**Side-Chain Choice at the Interface between a Nanobody and an RNA 2',3'-Cyclic Phosphodiesterase**

The target is an RNA 2',3'-cyclic phosphodiesterase from Oscillospiraceae, and the binder is a nanobody of 124 residues. Structures and outcomes alike are computed here, not measured, so whether any of these designs binds in reality is unknown.

Target sequence: MRLFYAILLSEEMKRTLTGAQEFLKAQGIRANYTRGENLHLSLAFLGETERFSAARRAGEQLKAEPFCLSLKGVGSFRRGDSELFWAGVDLVPPLKRLQSVLSEHLQREGFQLETRRFQPHLTLAREVHVPASFDRKAFSASVSPTQMEVRAVSLMKSERIRGVLTYTELFRKPLVSKNEYAEN

Starting nanobody sequence: EVQLVESGGGLVRAGGSLRLSCAASLRSSSLSIYEWGWFRQDPGKEREFVAAIIVSTGSTSYPDSVKGRFTISKDNARNAVYLQMNNLKPEDTAVYYCAVSLDSDGIPDDYEYWGQGTQVTVSS

The two are predicted to dock like this:
């Protein structure tokens, strides 16, 4: 199984991101657009593994409170002659701590993880080619201010089912207020 | 942006060995590979995962069907990955594909580039 941990997005946030993808399509920009149901914020990539129970235990041990996730700008990663376009989020302290603690739990379960600095992003499109006249400021403006409450993290399976890239939630860890974690 | 070419397939008797190779041609020096994968597929069946290696950590993964018989390795200087297949069985007969995901200073999403495949046939 190809596993990763993610924050799944609210329907409102998916609509905002889909709107940004439609802005690109209206400009005639050909790309590999992320399907709406596949939009997510990745926290940790585990790779191909059969150690589902170990991956789940790492998430079961999380103790984190719900927090607000807000969209913040757009960007790209250069990939040779093309780009990967993404929407950004505020890297608020609760998000940073959540990713850091989850990574520590996964490492204790024996997973070897990426060690570079966490750069949260919501991938919109891959293999993007834009003309020199492409208005990046207008693209940024196409992402309406949108936020959501993060109430869970999800252990996801990545697979191709009949050629279609499909993400399936295998486990969900609810985030609950500090009072709900306290024992007596 | 990436072209992958597999080689080393062929006909072999059961119990034999083959070594598959996959070479990547990257169109830009700014591209780097995050993960290599080997997959196999019989006609009319779904593609099956065979082996993977994460470039930065050297971490490898195999399904139980090939564990202990197959070994994935990489050569970063040649932008190549290898699959050593030992103790081959008739059920290992398939077209074998290499695949890559690229590093983009983030968590990779999917295997983005695929080779055209190399046939492995294991006779009884």
């Amino acid at each position: 199984m190809r596993l990763f941990y993610a924050i799944l997005l609210s329907e409102e946030m998916k609509r905002t991101l889909t709107g940004a993808q439609e802005f690109l399509k209206a400009q005639g920009i050909r790309a590999n657009y992320t399907r709406g149901e596949n939009l997510h914020l990745s926290l940790a990539f585990l790779g191909e593994t059969e150690r589902f129970s170990a991956a789940r235990r790492a998430g079961e041990q999380l103790k984190a409170e719900p927090f607000c996730l807000s969209l913040k700008g757009v960007g790209s990663f250069r990939r040779g002659d093309s780009e990967l376009f993404w929407a950004g989020v505020d890297l608020v302290p609760p998000l940073k701590r959540l990713q850091s603690v989850l990574s520590e739990h996964l490492q204790r379960e024996g997973f070897q993880l990426e060690t570079r600095r966490f750069q949260p992003h919501l991938t919109l499109a891959r293999e993007v080619h834009v003309p020199a006249s492409f208005d990046r400021k207008a693209f940024s403006a196409s992402v309406s201010p949108t936020q959501m409450e993060v109430r869970a993290v999800s252990l996801m399976k990545s697979e191709r089912i009949r050629g279609v890239l499909t993400y399936t939630e295998l486990f969900r860890k609810p985030l609950v207020s500090k009072n709900e974690y306290a024992e007596n | 942006e990436v072209q992958l070419v597999e080689s080393g397939g062929g006909l072999v008797r059961a119990g034999g060995s083959l070594r598959l190779s996959c070479a990547a041609s990257l169109r830009s020096s700014s591209l780097s590979i995050y993960e290599w994968g080997w997959f196999r597929q019989d006609p009319g069946k779904e593609r099956e995962f065979v082996a993977a290696i994460i470039v930065s950590t050297g971490s490898t993964s195999y399904p139980d069907s090939v564990k202990g018989r197959f070994t994935i390795s990489k050569d970063n200087a040649r932008n190549a990955v290898y699959l050593q297949m030992n103790n081959l069985k008739p059920e290992d007969t398939a077209v074998y594909y290499c695949a890559v995901s690229l590093d983009s200073d983030g968590i990779p999403d999917d295997y983005e580039y695929w080779g055209q495949g190399t046939q492995v046939t294991v006779s009884s």

Residues are numbered sequentially along each chain as shown. The site poses a mixed chemical problem. Target arginines 2, 79, 116, 126 and 160 offer positive charge, but target acids such as Glu48, Glu50 and Glu127 lie among them. Between these charges are apolar surfaces, notably Phe45, Phe77, Trp86 and Leu165. A binder must therefore match charge and bury greasy surface within a small area. The starting nanobody does this mainly through CDR3, with help from CDR1 and CDR2. Each design below is compared with the running best, which at first is the starting nanobody.

1. The first design has two changes: serine in place of Leu31 in CDR1 and tryptophan in place of Asp110 in CDR3. Leu31 lies against target residues Arg79 and Gly80, while Asp110 forms a salt bridge with Arg160 and packs against Leu165. As a result of the two changes, predicted affinity decreases, and the starting nanobody remains the running best. The model places neither new side chain reliably. A likely reason is that tryptophan has no charge with which to answer Arg160.

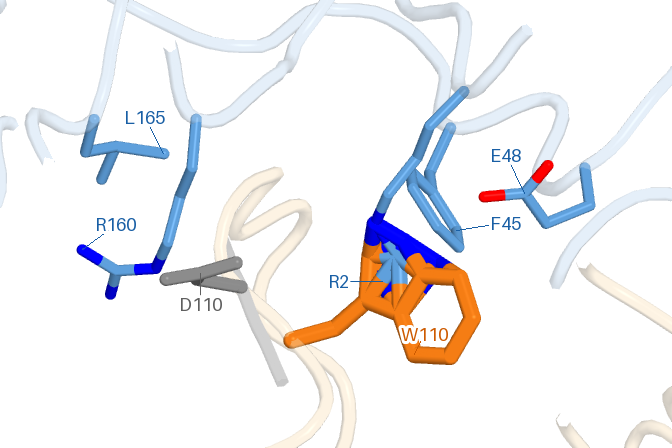
Tryptophan (orange) in place of the binder's Asp110 (gray), with target residues Arg2, Phe45, Glu48, Arg160 and Leu165 in blue. Only one of the repeated predictions is pictured each time, with dashes for its possible hydrogen bonds; the description keeps to bonds found in a majority of the models.

2. The next design changes CDR3 alone, with histidine in place of Ser104, methionine in place of Ile107 and serine in place of Asp110. Ser104 hydrogen-bonds to and packs on target Arg79, Ile107 packs on Ser42 and Phe45, and Asp110 pairs with Arg160. Binding of the binder after these changes is predicted to be worse than that of the running best, which is kept. The new contacts cannot be read with confidence. Serine at 110 is uncharged, so loss of the pairing with Arg160 may contribute.

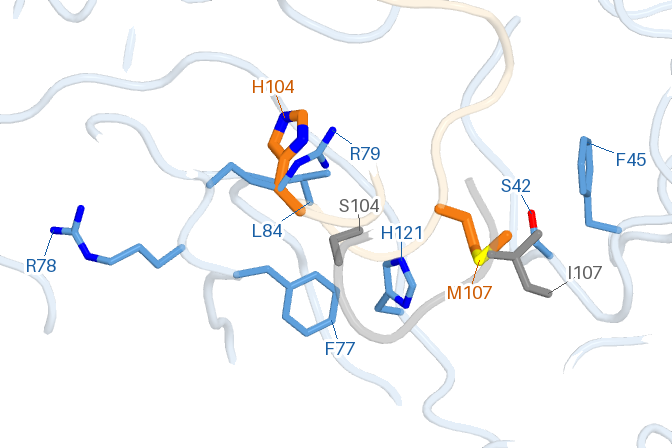
Methionine in place of Ile107 and histidine in place of Ser104, laid onto the earlier design's pose, near target residues Ser42, Phe45, Phe77, Arg78, Arg79, Leu84 and His121.

3. Here methionine stands in place of Pro108, glutamate in place of Tyr111 and aspartate in place of Tyr113, all in CDR3. Pro108 covers target Phe45, Tyr111 rests on Arg2, and Tyr113 hydrogen-bonds to Glu127. The triple variant binds the target worse, probably, and the running best is unchanged. None of the three new side chains has a dependable position. One plausible cause is repulsion between an acid at 113 and the target's own acid, Glu127.

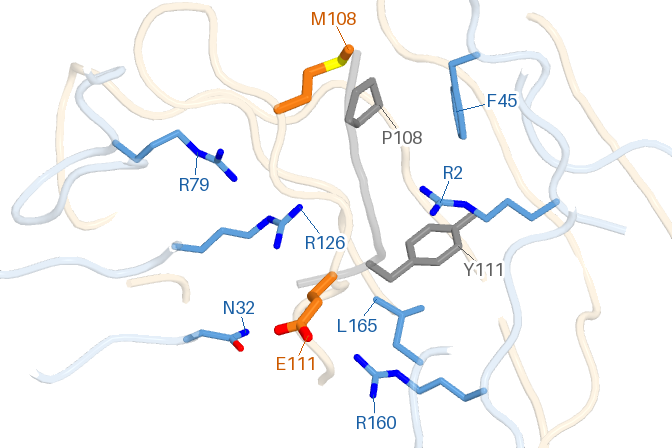
Glutamate in place of Tyr111 and methionine in place of Pro108, laid onto the earlier design's pose, near target residues Arg2, Asn32, Phe45, Arg79, Arg126, Arg160 and Leu165.

4. This design pairs leucine in place of Tyr34 in CDR1 with phenylalanine in place of Ile107 in CDR3. Tyr34 packs on target Phe45, and Ile107 on Ser42 and Phe45. The form of the binder with both changes is predicted to grip the target far more tightly, and it becomes the new running best. Leu34 still covers Phe45, while Phe107 now spans Ser42, Leu43, Ala44 and Phe45. Elsewhere, Glu35 gains a hydrogen bond to the backbone of Glu48, whereas Tyr113 loses its bond to Glu127. The larger apolar surface of Phe107 probably helps, although the two changes are not separated.

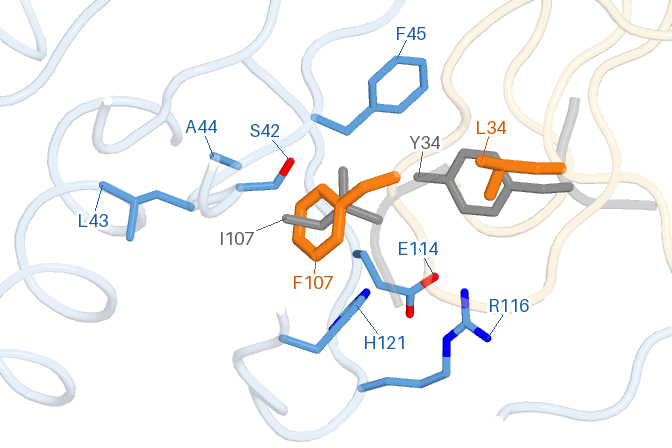
Phenylalanine in place of Ile107 and leucine in place of Tyr34, near target residues Ser42, Leu43, Ala44, Phe45, Glu114, Arg116 and His121.

5. Aspartate now takes the place of Leu31, and tryptophan that of Leu102 in CDR3. Both leucines pack on target Arg79, and Leu31 also touches Gly80. The outcome for this pair of changes is a binder likely much looser than the running best, which therefore stands. Neither replacement is positioned reliably. An acid near Arg79 could in principle pair with it, so the known contacts do not explain the loss.

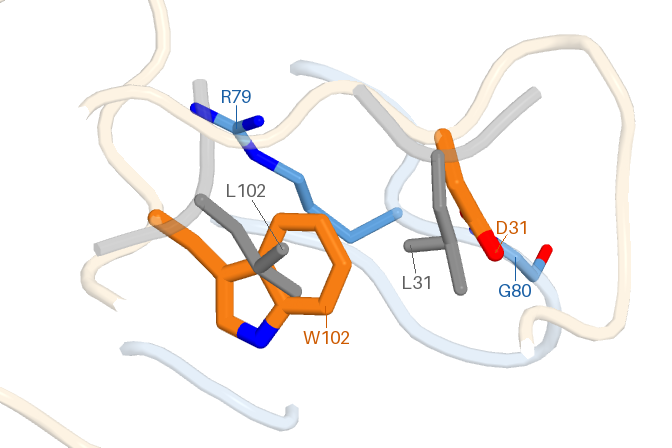
Aspartate in place of Leu31 and tryptophan in place of Leu102, near target residues Arg79 and Gly80.

6. Three CDR3 changes follow: tyrosine in place of Leu102, aspartate in place of Phe107 and glutamine in place of Asp109. Leu102 packs on target Arg79 and Phe107 on the stretch from Ser42 to Phe45. Asp109 forms a salt bridge with Arg126, hydrogen-bonds to Tyr167 and packs on Leu165. Against the target, this variant is predicted to perform far worse than the running best, which is retained. Tyr102 finds no lasting partner. Asp107 turns to His40, Thr123 and Arg126, and Gln109 keeps Arg126 only through a hydrogen bond and packing. The likely cost is the apolar cover that Phe107 had supplied.

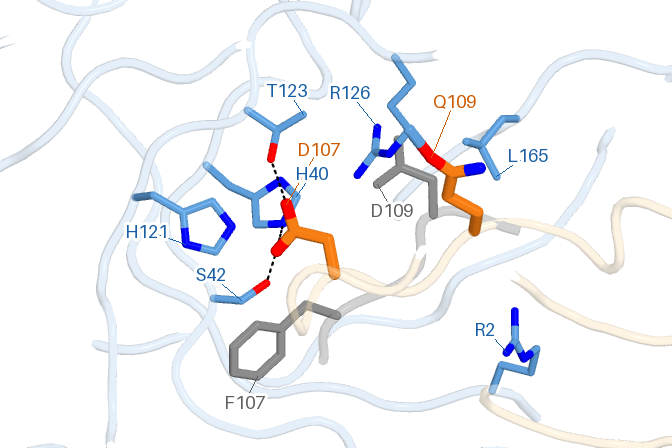
Glutamine in place of Asp109 and aspartate in place of Phe107, near target residues Arg2, His40, Ser42, His121, Thr123, Arg126 and Leu165.

7. The next design places histidine at Asp105 and proline at Asp109. Asp105 packs on target Phe77 and His121 and hydrogen-bonds to the latter; Asp109 holds Arg126 and Tyr167 as before. As a result of these replacements, affinity is expected to decrease, and the running best does not change. His105 keeps only Phe77. Pro109 still packs on Arg126 and keeps a backbone hydrogen bond to Ser158, but its uncharged side chain cannot form the salt bridge, which may account for part of the loss.

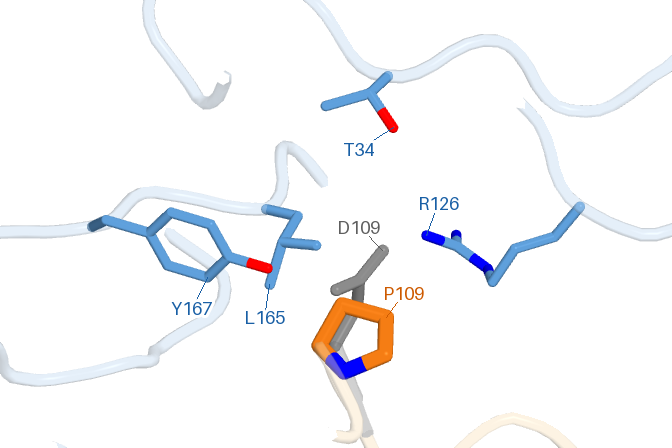
Proline in place of Asp109, near target residues Thr34, Arg126, Leu165 and Tyr167.

8. Phenylalanine is introduced in place of Ser30 in CDR1, together with glutamate in place of Asp109. Ser30 hydrogen-bonds to the backbone of target Gly80, and Asp109 pairs with Arg126. Binding of the binder after this double change is predicted to be far worse than that of the running best, so neither is carried forward. The new side chains are not resolved with confidence. Glutamate preserves the charge at 109, but phenylalanine cannot replace the hydrogen bond from Ser30, which offers a partial explanation.

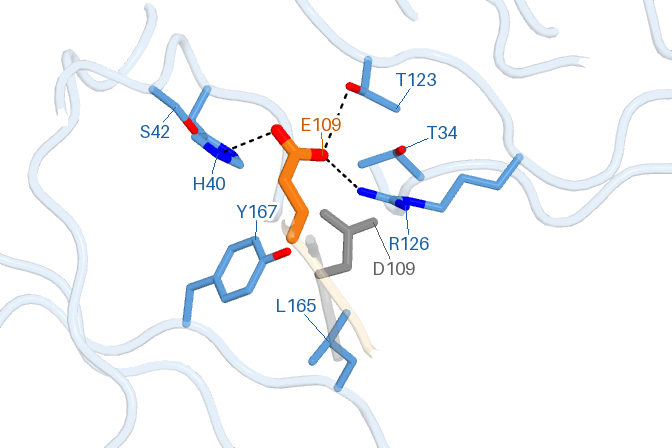
Glutamate in place of Asp109, near target residues Thr34, His40, Ser42, Thr123, Arg126, Leu165 and Tyr167.

9. Glutamate in place of Leu31 is now combined with leucine in place of Ser104. Both original residues pack on target Arg79, and Leu31 also meets Gly80. The variant with these two changes binds the target far worse, probably, and the running best holds its place. The model gives no trustworthy contacts for either new residue, and those of the old ones do not explain so large an effect.

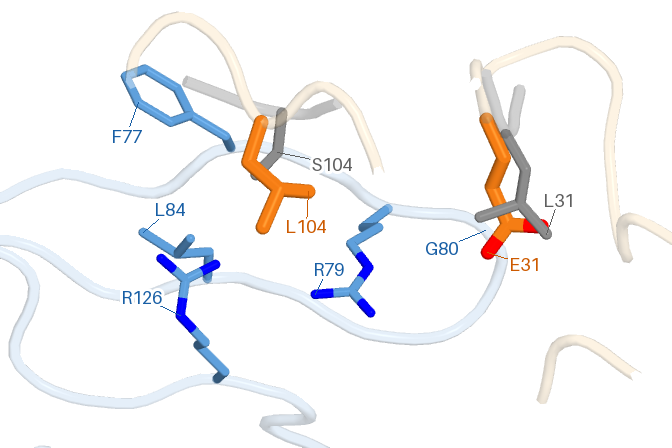
Leucine in place of Ser104 and glutamate in place of Leu31, near target residues Phe77, Arg79, Gly80, Leu84 and Arg126.

10. Serine replaces Leu34, and tryptophan replaces Pro108. Both original residues pack on target Phe45, one from CDR1 and the other from CDR3. This form of the binder is predicted to grip the target far less tightly, and the running best is kept. The positions of the new side chains are uncertain. Serine is small and polar, so Phe45 may lose apolar cover.

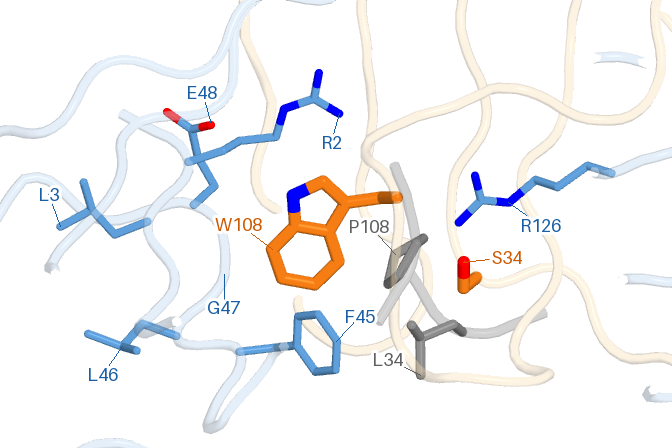
Tryptophan in place of Pro108 and serine in place of Leu34, near target residues Arg2, Leu3, Phe45, Leu46, Gly47, Glu48 and Arg126.

11. This design has threonine in place of Ser56 in CDR2, aspartate in place of Ser104 and leucine in place of Asp105. Ser56 has no steady partner, Ser104 packs on target Arg79, and Asp105 meets Phe77 and His121. The outcome for the three changes is a binder likely much tighter than the running best, whose place it takes. Thr56 makes only slight contact with Glu114 and Arg116. Asp104 forms salt bridges with Arg79 and Arg126, and Leu105 packs on Phe77, Trp86 and His121. Phe107 shifts its packing from Phe45 to Phe118. Charge pairing at 104 and apolar matching at 105 plausibly act together, but their shares are unknown.

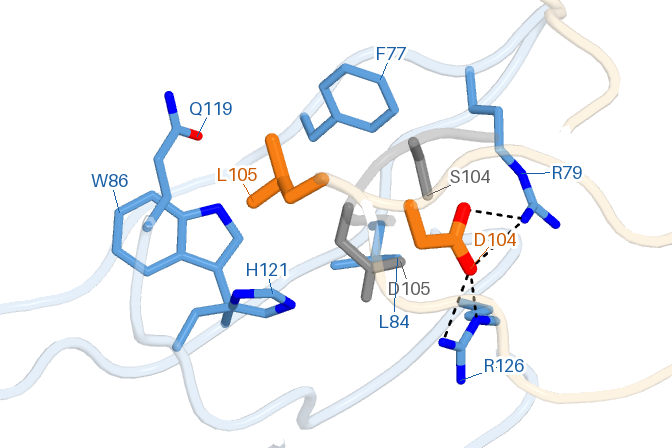
Leucine in place of Asp105 and aspartate in place of Ser104, near target residues Phe77, Arg79, Leu84, Trp86, Gln119, His121 and Arg126.

12. Leucine in place of Glu35 in CDR1 accompanies a return to isoleucine in place of Phe107. Glu35 forms a salt bridge with target Arg2 and packs on Phe45; Phe107 covers Ser42, Leu43, Ala44 and Phe118. Against the target, the double variant is predicted to perform far worse than the running best, which survives unchanged. Leu35 has only faint contact with Arg2 and Phe45, and Ile107 reaches just Ser42 and Phe45. Loss of the charge facing Arg2 is one probable contributor.

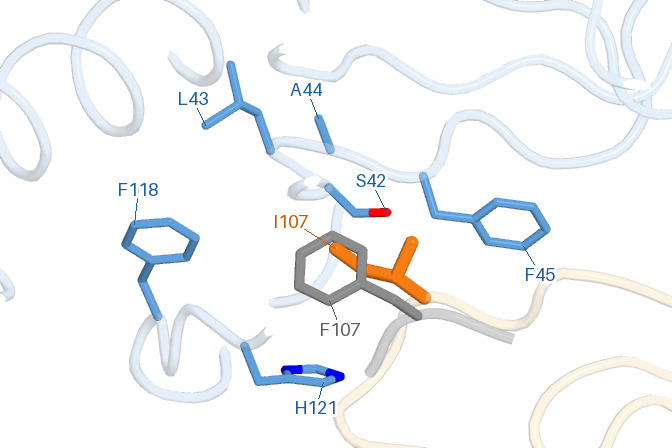
Isoleucine in place of Phe107, near target residues Ser42, Leu43, Ala44, Phe45, Phe118 and His121.

13. Alanine in place of Ser30 is tested with leucine in place of Phe107. Ser30 bonds to the backbone of target Gly80, and Phe107 fills the same apolar patch as before. As a result of the two changes, predicted affinity decreases, and both are set aside. Ala30 scarcely meets Gly80, while Leu107 keeps Ser42 and Ala44 but not Leu43 or Phe118. The smaller, non-aromatic side chain at 107 probably covers less of the patch.

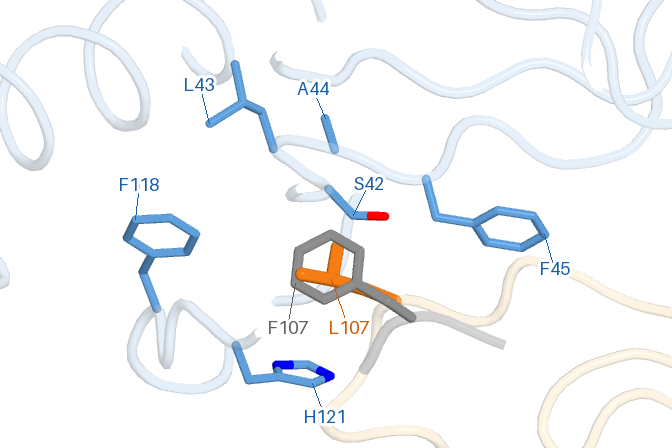
Leucine in place of Phe107, near target residues Ser42, Leu43, Ala44, Phe45, Phe118 and His121.

14. Methionine replaces Thr57 in CDR2, proline replaces Asp103 and isoleucine replaces Leu105. Thr57 packs on target Gln112 and Leu113, Asp103 forms a salt bridge with Arg116, and Leu105 sits against Phe77, Trp86 and His121. Binding of the binder after these changes is predicted to be far worse than that of the running best, which remains in place. No new contact is defined with confidence. Proline carries no charge for Arg116, a likely part of the cause.

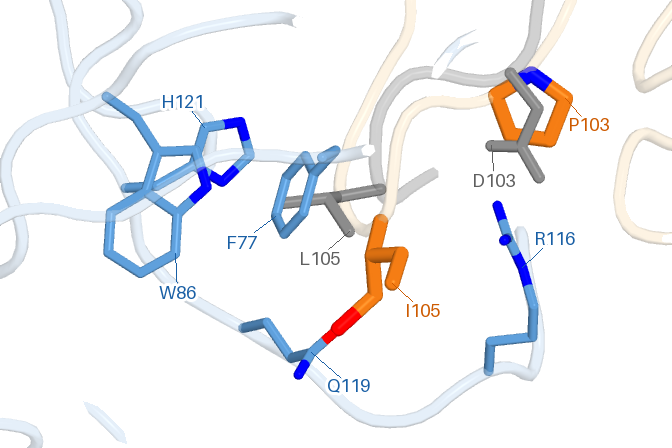
Isoleucine in place of Leu105 and proline in place of Asp103, near target residues Phe77, Trp86, Arg116, Gln119 and His121.

15. Asparagine now stands in place of Ser59 in CDR2, with tyrosine in place of both Asp104 and Phe107. Ser59 packs on target Gln112 and forms a backbone hydrogen bond to it, Asp104 pairs with Arg79 and Arg126, and Phe107 covers its apolar patch. The triple variant binds the target far worse, probably, and the running best is not displaced. Asn59 keeps the packing but not the hydrogen bond. Tyr104 still packs on Arg79 and Leu84, and Tyr107 touches Ser42, Ala44 and His121. The missing acid at 104, and with it both salt bridges, is a reasonable explanation in part.

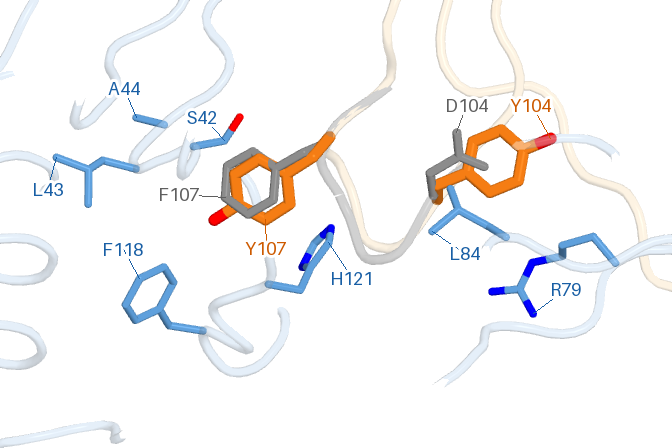
Tyrosine in place of Phe107 and of Asp104, near target residues Ser42, Leu43, Ala44, Arg79, Leu84, Phe118 and His121.

16. Aspartate returns in place of Leu105, again with tyrosine in place of Phe107. Leu105 packs on target Phe77, Trp86 and His121, and Phe107 on Ser42, Leu43, Ala44 and Phe118. This form of the binder is predicted to grip the target far less tightly, and the running best stays. Asp105 retains only Phe77. Tyr107 hydrogen-bonds to the backbone of Leu43 but no longer meets Phe118. A charged side chain is probably a poor match for the apolar surface around Phe77 and Trp86.

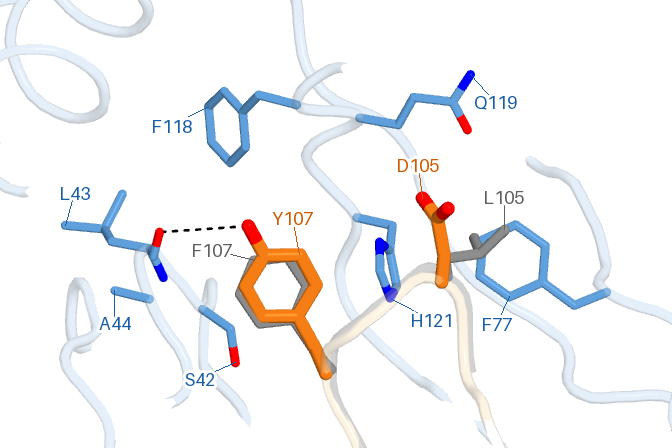
Tyrosine in place of Phe107 and aspartate in place of Leu105, near target residues Ser42, Leu43, Ala44, Phe77, Phe118, Gln119 and His121.

The overall best is thus the design from paragraph 11, predicted to be far better than the starting nanobody. It carries Leu34, Thr56, Asp104, Leu105 and Phe107.

Final nanobody sequence: EVQLVESGGGLVRAGGSLRLSCAASLRSSSLSILEWGWFRQDPGKEREFVAAIIVTTGSTSYPDSVKGRFTISKDNARNAVYLQMNNLKPEDTAVYYCAVSLDDLGFPDDYEYWGQGTQVTVSS

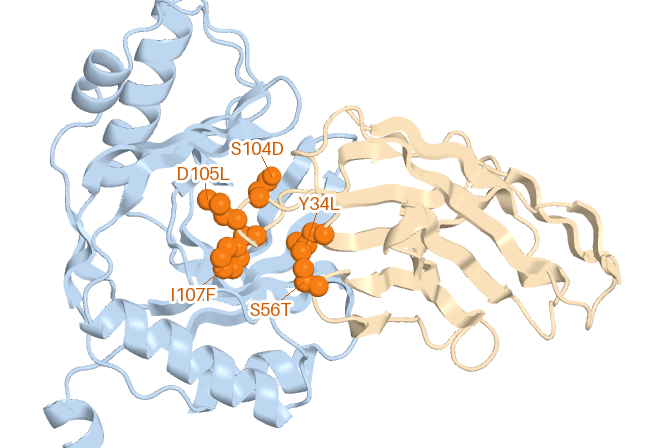
The whole final complex, with the target in pale blue, the binder in pale orange and the side chains that differ from the start as orange spheres.

What this target wants from a binder, so far as the predictions show, is acids facing its arginines and apolar side chains between them. Every design combines changes, so these lessons concern positions whose separate contributions remain unproven. The predictions favor aspartate at binder position 104, where it faces Arg79 and Arg126; histidine, leucine and tyrosine all occur there in weaker designs. They also favor keeping Asp103 for Arg116, Asp109 for Arg126, Asp110 for Arg160 and Glu35 for Arg2. At 109 even glutamate appears in a much weaker design, so charge alone may not suffice.

Position 107 favors phenylalanine against the patch around Ser42, Leu43 and Ala44. Isoleucine, leucine, tyrosine and aspartate all accompany losses when they replace it. Position 105 favors leucine beside Phe77 and Trp86, and designs with aspartate or isoleucine in its place fare much worse. Leu34 and Pro108 together cover Phe45, while Leu31 and Leu102 suit the surface at Arg79. Ser30 is best kept for its hydrogen bond to Gly80.

The predictions advise against placing acids at 31, despite the nearby arginine, or at 107, and against adding an acid near Glu127. The general lesson is to match each side chain to its immediate surroundings, since on this site an arginine and a greasy patch can lie side by side.